# Engineering a Nanobody Against Ketohydroxyglutarate Aldolase

The target was ketohydroxyglutarate aldolase from the Terrabacteria group.

Target sequence: MEDIGVIVTVDDAYLTRIAEVSAALRANGMHIDQALDDIGVITGSIAGTDSRSLANVEGVKAVEPERSFQLPPSDSPIQ

Starting nanobody, numbered sequentially along the chain: EVQLVESGGGLVQPGGSLRLSCAASGFTFSGSPMGWFRQAPGQEREFVALIGVDGDETDYEDSAKGRFTISRDNAKNTVYLQMNSLKPEDTGVYFCAAFGLDESVDRIITYWGQGTQVTVSS

Predicted structure:
């Protein structure tokens, strides 16, 4: 299973405990890239089959996939 | 009711070792990832180590890598933290944590023990 990028929004009541929320996310399989304390956002990646479980973690307000932009190969002919 | 009881803390000189234990009850231990956190006075609780349900997946905060080893014994409902090469900055109250499904609310809840004091001082 390939990892997907995710953006986790922390519940307002847990902003002073974001390190605890981050650890719970790690416990549920998230690899954390950044924890942005001021805005209550944790970014990282997780195996795609596990991403829904993050929303059930105490202190998590929302989990959204991180968008990726994919360009066509530069050498592709146009039809 | 979920209970986590830590033990094994104490006073040790820099360079010493301690082994922490956390006895768990009141939930399905084998289905719950487990972790250790620590809290120094005046600071927020910080992550130390994490172990997955099978014991195969472990993660450590950077300063603990190579010095601390987390392990679990599902037959005894116990998680351990072996701490070697202890430093004064490791001083704090160490908490056992369980990240388990609470079936009554269908959520993954973090359960905490009462903590055990670890003091590293010359």
């Amino acid at each position: 299973m390939e990892d997907i990028g995710v953006i986790v929004t922390v519940d307002d009541a847990y902003l002073t405990r974001i390190a605890e929320v981050s650890a719970a996310l790690r416990a549920n399989g998230m690899h954390i890239d950044q924890a942005l304390d001021d805005i209550g956002v944790i970014t990282g990646s997780i195996a795609g089959t596990d991403s829904r479980s993050l929303a059930n973690v105490e202190g998590v307000k929302a989990v959204e996939p991180e968008r990726s932009f994919q360009l066509p190969p530069s050498d592709s002919p146009i039809q | 009711e979920v209970q986590l009881v830590e033990s094994g803390g104490g006073l040790v000189q820099p360079g010493g070792s301690l082994r922490l234990s956390c006895a768990a009850s009141g939930f399905t231990f084998s289905g719950s990832p487990m972790g250790w956190f620590r809290q120094a006075p005046g600071q927020e609780r910080e992550f130390v180590a994490l172990i997955g349900v099978d014991g195969d997946e472990t993660d450590y905060e950077d300063s603990a890598k190579g010095r601390f080893t987390i392990s679990r014994d599902n037959a005894k409902n116990t998680v351990y933290l072996q701490m070697n090469s202890l430093k004064p900055e490791d001083t704090g109250v160490y908490f056992c944590a369980a990240f388990g499904l609470d079936e009554s609310v269908d959520r993954i809840i973090t359960y905490w023990g009462q903590g055990t004091q670890v003091t590293v001082s010359s």

Nothing was measured at the bench; all structures and binding effects are computed predictions.

## CDR3 and CDR2 along the target helices

The first mutant was Ile108Leu. In CDR3, Ile108 lay against target Asn28, Asn56 and Val57, and its backbone was hydrogen-bonded to the backbones of target Asn56 and Glu58. What followed was an enhancement of predicted binding, and the mutant became the incumbent, the design on which further mutations were made. Leu108 kept the backbone bonds and the packing on Asn56 and Val57, but left Asn28. Moving the side-chain branch one carbon outward may have eased the fit beside the paired backbones.

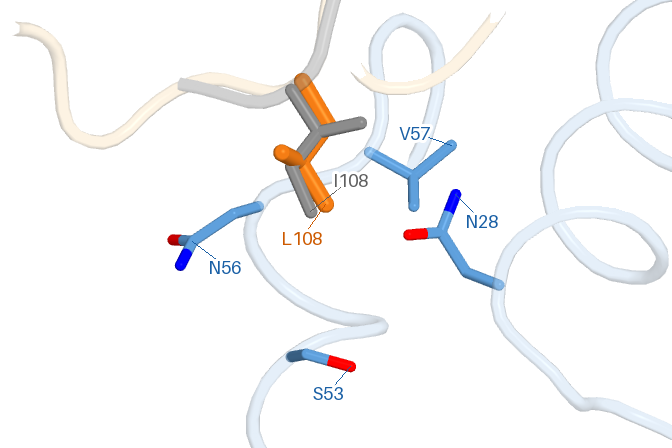
Ile108Leu beside target Asn28, Ser53, Asn56 and Val57, with the old side chain gray, the new one orange and target residues blue. The close-ups each come from a single predicted structure, whose polar contacts are dashed; the discussion ignores those that don't recur across predictions.

Leu50Tyr/Asp106Leu replaced a CDR2 leucine resting on target Arg26 and Ala27 and a CDR3 aspartate that grazed target Asn56. Bearing these substitutions, the nanobody was predicted to bind far less strongly, and the incumbent stood. The mutant could not be placed reliably on the target. Tyrosine may have been too bulky against the helix, though neither mutation was tested alone.

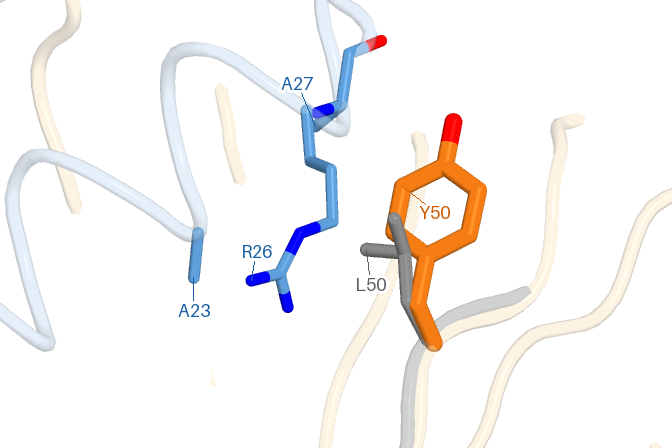
Leu50Tyr, superimposed on the incumbent's pose, near target Ala23, Arg26 and Ala27.

Leu50Arg/Thr110Tyr changed the same leucine along with Thr110, which made a backbone hydrogen bond to target Glu58. In silico, this looked like a severe downgrade, and it was discarded. Again, no dependable binding mode emerged. Arginine might have been repelled by target Arg26, or either larger side chain might have lacked room.

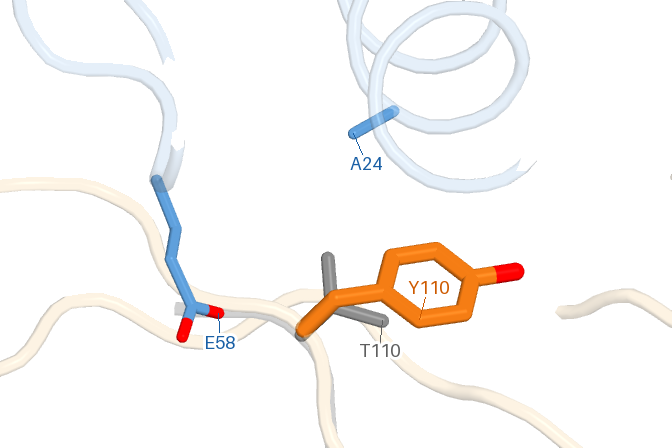
Thr110Tyr, overlaid on the incumbent's pose, with target Ala24 and Glu58.

Gly100Gln/Thr110Ser trimmed that threonine and added a side chain to Gly100, which only brushed target Asn28. The predicted consequence was a large impairment, so the incumbent remained. The modelled complex was too uncertain for its contacts to supply a reason. Glycine permits backbone shapes that other residues resist, while threonine favors extended strands, so either loss could have disturbed CDR3.

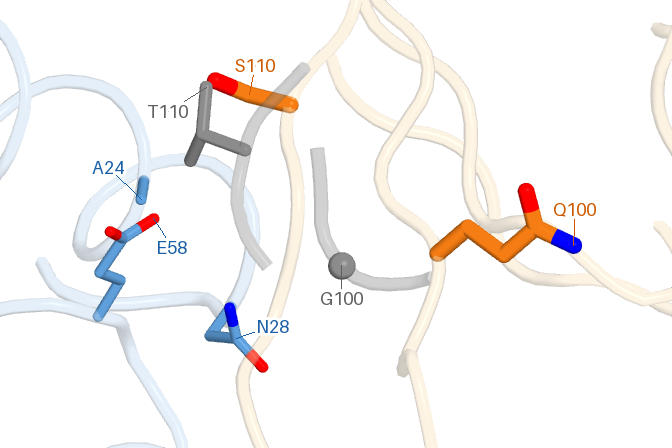
Gly100Gln/Thr110Ser with target Ala24, Asn28 and Glu58.

## Around target Arg26 and Ala27

Gly52Gln altered a CDR2 position that had no persistent contact with the target. With this substitution, the nanobody was predicted to bind more strongly, and it became the incumbent. Gln52 formed a hydrogen bond to the backbone of target Arg26. Its long, neutral side chain apparently bridged a gap that glycine had left open.

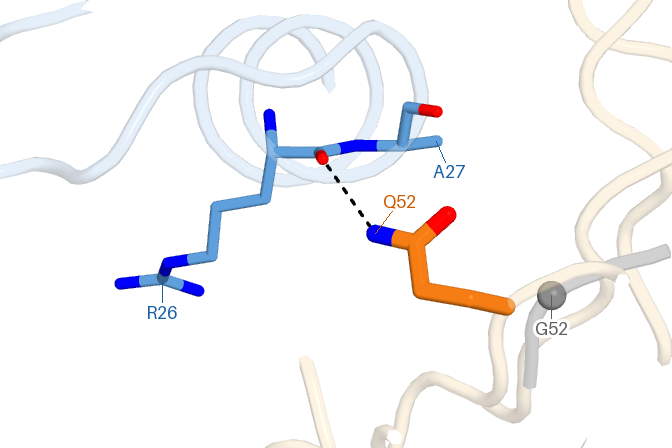
Gly52Gln beside target Arg26 and Ala27.

Pro33Arg replaced the CDR1 proline that sat against target Ala27. Checked computationally, it appeared to be a major downgrade and was not kept. Arg33 hydrogen-bonded to target Asn28 and the backbone of Ala27. However, the nanobody lost the Gln52 bond, the packing of Phe37 on target Ala19, and the salt bridge from Arg45 to target Glu20. Accommodating arginine probably shifted the whole binder, at a cost that local hydrogen bonds could not repay.

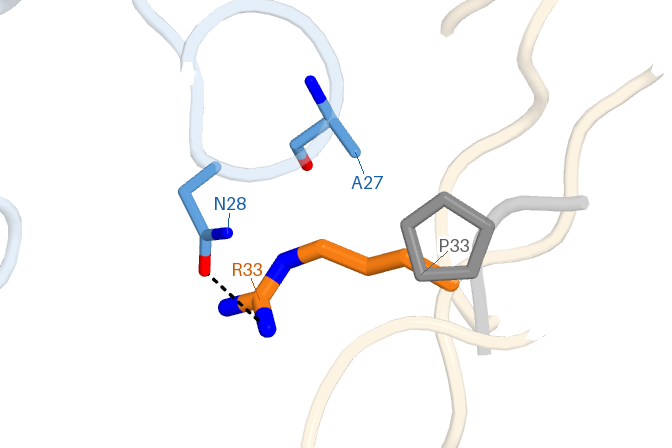
Pro33Arg with target Ala27 and Asn28.

Phe99Tyr/Asp106Asn added a hydroxyl to the CDR3 ring covering target Ala23, Ala24 and Ala27, and neutralized the aspartate near target Asn56. The result was enhanced binding in the model, and both mutations were carried forward. Tyr99 covered the same alanines, whose small methyl groups offer a ring a shallow nonpolar surface. Asn106 stayed peripheral, and the salt bridge from Arg45 to target Glu20 disappeared. These contacts did not explain the gain or show which mutation produced it.

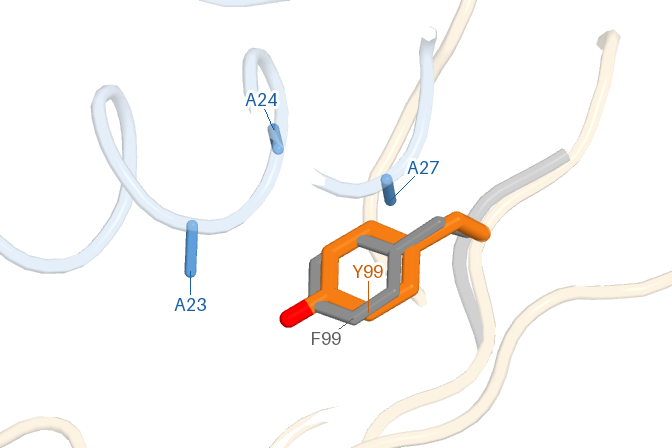
Phe99Tyr with target Ala23, Ala24 and Ala27.

## CDR3 beside target Glu58

Leu50Phe/Arg107Ile changed the leucine on target Arg26 and Ala27 and a CDR3 arginine hydrogen-bonded to the backbone of target Val57. Carrying this pair, the nanobody was expected to bind much more weakly, and the incumbent was retained. Phe50 kept the leucine's partners, while Ile107 leaned on target Glu58. Arg45 regained its salt bridge and Leu108 reached target Asn28, but Gln52 lost its bond. The larger ring may have displaced CDR2.

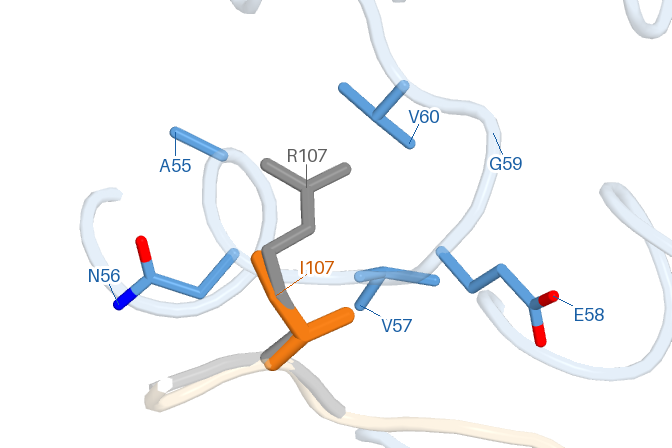
Arg107Ile beside the target segment from Ala55 to Val60.

Arg107Ile/Ile109Lys repeated the arginine mutation, now with a change to Ile109, which rested against target Glu58. In silico, this looked like an upgrade, and it became the incumbent. Ile107 took over the packing on Glu58, and Leu108 gained contact with target Asn28. Lys109 scarcely touched Glu58, so no salt bridge could be credited despite their opposite charges. The success of a mutant containing Ile107 suggested that Phe50 had caused the preceding loss.

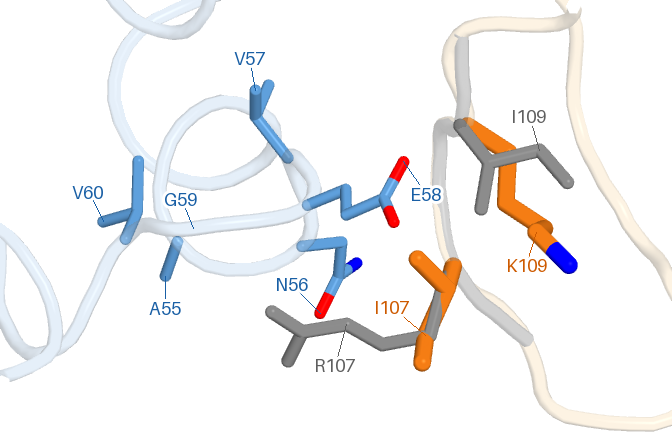
Arg107Ile/Ile109Lys along target residues Ala55 to Val60, including Glu58.

## The rim of the interface

Gly100Ile replaced a glycine that by now had no lasting target contact. Predicted binding was impaired, and glycine was kept. Ile100 did not engage the target either. Elsewhere, nanobody Asp59 gained a salt bridge to target Arg26, and Ile107 replaced Leu108 against target Asn56. The branched side chain probably acted indirectly, by reshaping CDR3.

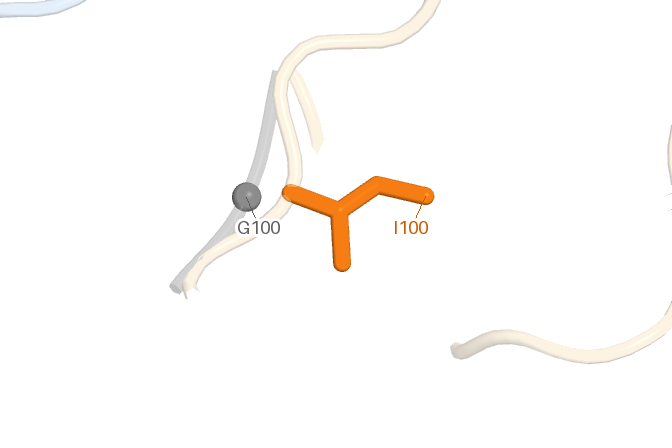
Gly100Ile, with no target residue close enough to draw.

Pro33Asn/Asn106Gly exchanged the proline on target Ala27 and the asparagine skimming target Asn56. So substituted, the nanobody bound far less strongly in the model and was set aside. Gly106 remained marginal, Asn33 hydrogen-bonded to the backbone of Ala27, and Asp59 paired with target Arg26. Meanwhile, Gln52 lost its bond, and framework Phe37 and Phe47 left target Ala19 and Ala23, respectively. The resemblance to Pro33Arg suggested that the compact, rigid proline helped seat the binder.

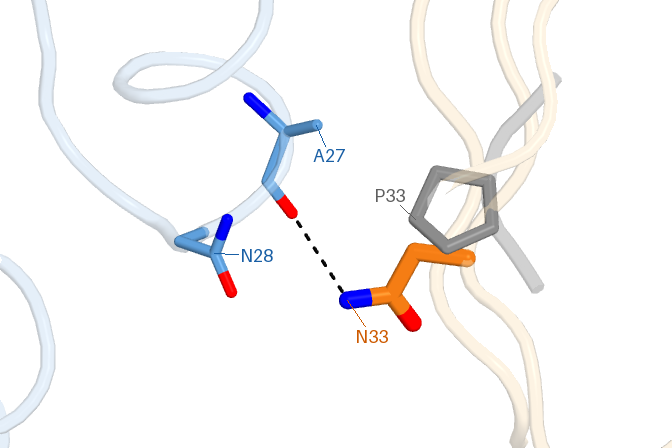
Pro33Asn near target Ala27 and Asn28.

Gly31Asp/Ser32Asn changed two CDR1 residues without stable target contacts. By computation, it looked like a wash, and the incumbent stayed. Neither new side chain engaged the target, which probably explained the indifference.

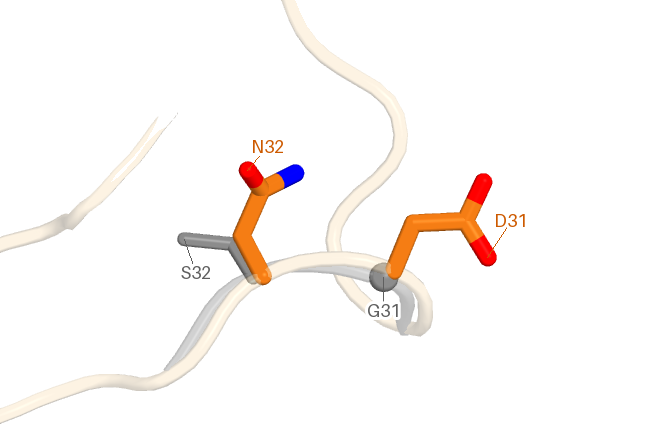
Gly31Asp/Ser32Asn, with no target residue within drawing range.

## CDR2 and CDR3 around target Arg26 and Asn56

Leu50Tyr/Leu108Tyr put rings in place of the leucine on target Arg26 and Ala27 and the leucine among target Asn28, Asn56 and Val57. A large impairment of predicted binding followed, and both leucines were retained. Tyr50 touched Arg26 but not Ala27. Tyr108 packed against Asn28 and made a backbone hydrogen bond to it, but lost the backbone pairing with target Asn56 and Glu58.

The Gln52 bond and the contact of Phe47 with target Ala23 also vanished, although Asp59 reached target Arg26 and Ile107 reached target Asn56. One or both rings were probably too large for their sites.

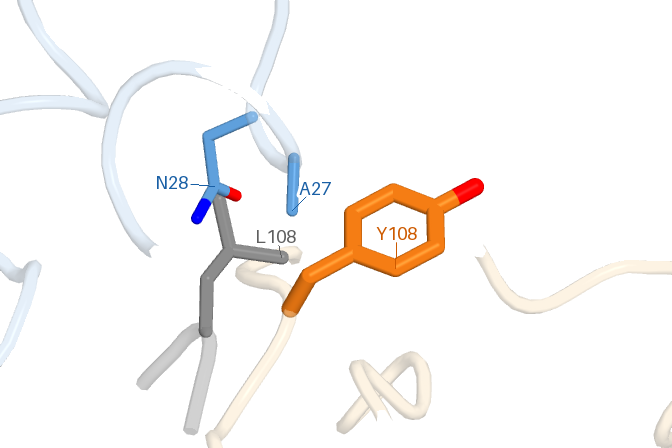
Leu108Tyr near target Ala27 and Asn28, with the incumbent superimposed on the mutant's pose.

Val105Thr altered a CDR3 residue that made no consistent contact with the target. Bearing it, the nanobody was predicted to bind with about the same strength, so valine stayed. Thr105 likewise found no partner, and a similarly shaped side chain there presumably mattered little.

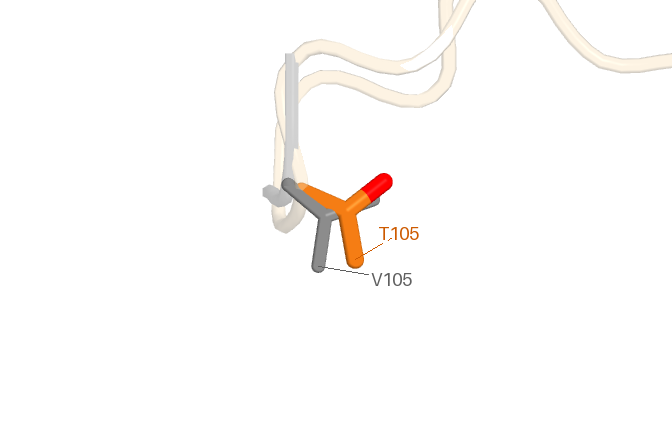
Val105Thr, with no target residue near enough to appear.

Asp59Tyr/Lys109His changed residues in glancing contact with target Arg26 and Glu58, respectively. In silico, the pair looked like a downgrade and was dropped. Tyr59 nevertheless packed against Arg26, and His109 both packed against Glu58 and hydrogen-bonded to it. The contacts did not account for the loss, though each mutation removed a charge complementary to its target neighbor and may have weakened longer-range attraction.

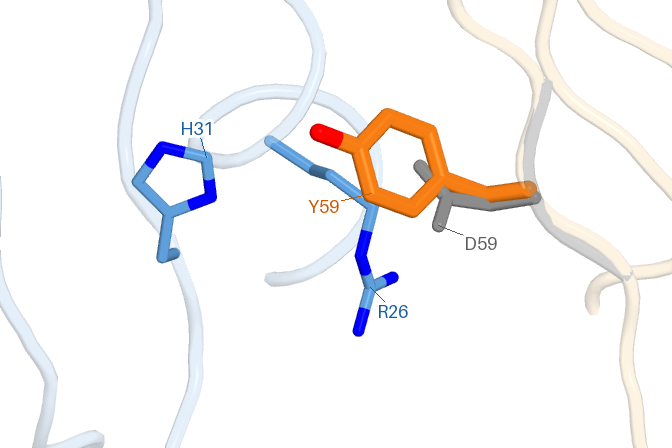
Asp59Tyr with target Arg26 and His31.

Asn106Leu/Leu108Asn swapped the asparagine at the fringe of target Asn56 with the leucine lying against target Asn28, Asn56 and Val57. There was essentially no net effect on predicted binding, and the incumbent held. Leu106 stayed peripheral. Asn108 preserved the backbone pairing, packed against Asn28 and Val57, and added a hydrogen bond to the backbone of target Ser53. Asparagine resembles leucine in size and branching, and its new bond may have offset the lost packing on Asn56.

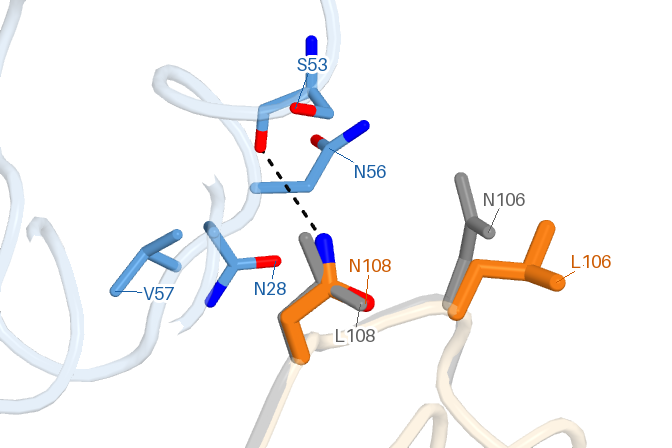
Asn106Leu/Leu108Asn with target Asn28, Ser53, Asn56 and Val57.

## The interface as a whole

The best design carried Gly52Gln/Phe99Tyr/Asp106Asn/Arg107Ile/Ile108Leu/Ile109Lys. It was predicted to bind far better than the starting nanobody, and its interface was modelled with confidence.

Final sequence: EVQLVESGGGLVQPGGSLRLSCAASGFTFSGSPMGWFRQAPGQEREFVALIQVDGDETDYEDSAKGRFTISRDNAKNTVYLQMNSLKPEDTGVYFCAAYGLDESVNILKTYWGQGTQVTVSS

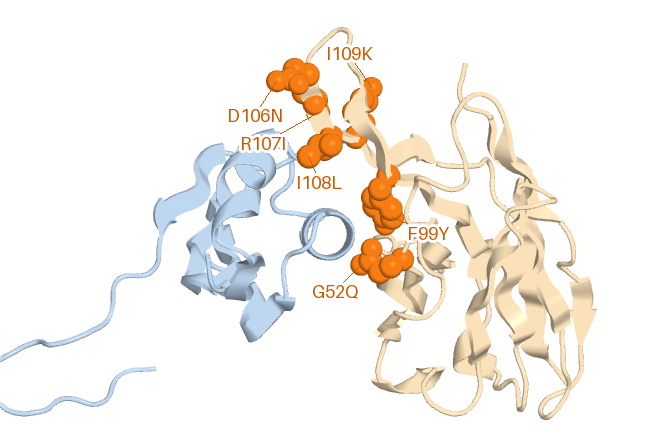
The final complex, with the target pale blue, the nanobody pale orange and side chains that differ from the start as orange spheres.

The predictions favored a largely nonpolar cover for the target helix running through Ala19 to Asn28. The nanobody supplied aromatic rings at Phe37, Phe47, Tyr99 and Trp112, and compact side chains at Pro33 and Leu50, while Gln52 reached the backbone of target Arg26. Along target Asn56 to Glu58, they favored backbone hydrogen bonds from nanobody positions 108 and 110, a leucine-shaped residue at 108, and Ile107 together with Lys109.

They disfavored replacing Pro33 or Gly100. Every mutant with a larger residue at 50, a ring at 108 or a replacement for Thr110 also fared much worse, although those mutations were only tested in pairs. The changes tried at 31, 32 and 105 made little difference. Overall, the predictions favored preserving the binder's seating on the helix over gaining hydrogen bonds or salt bridges at its expense.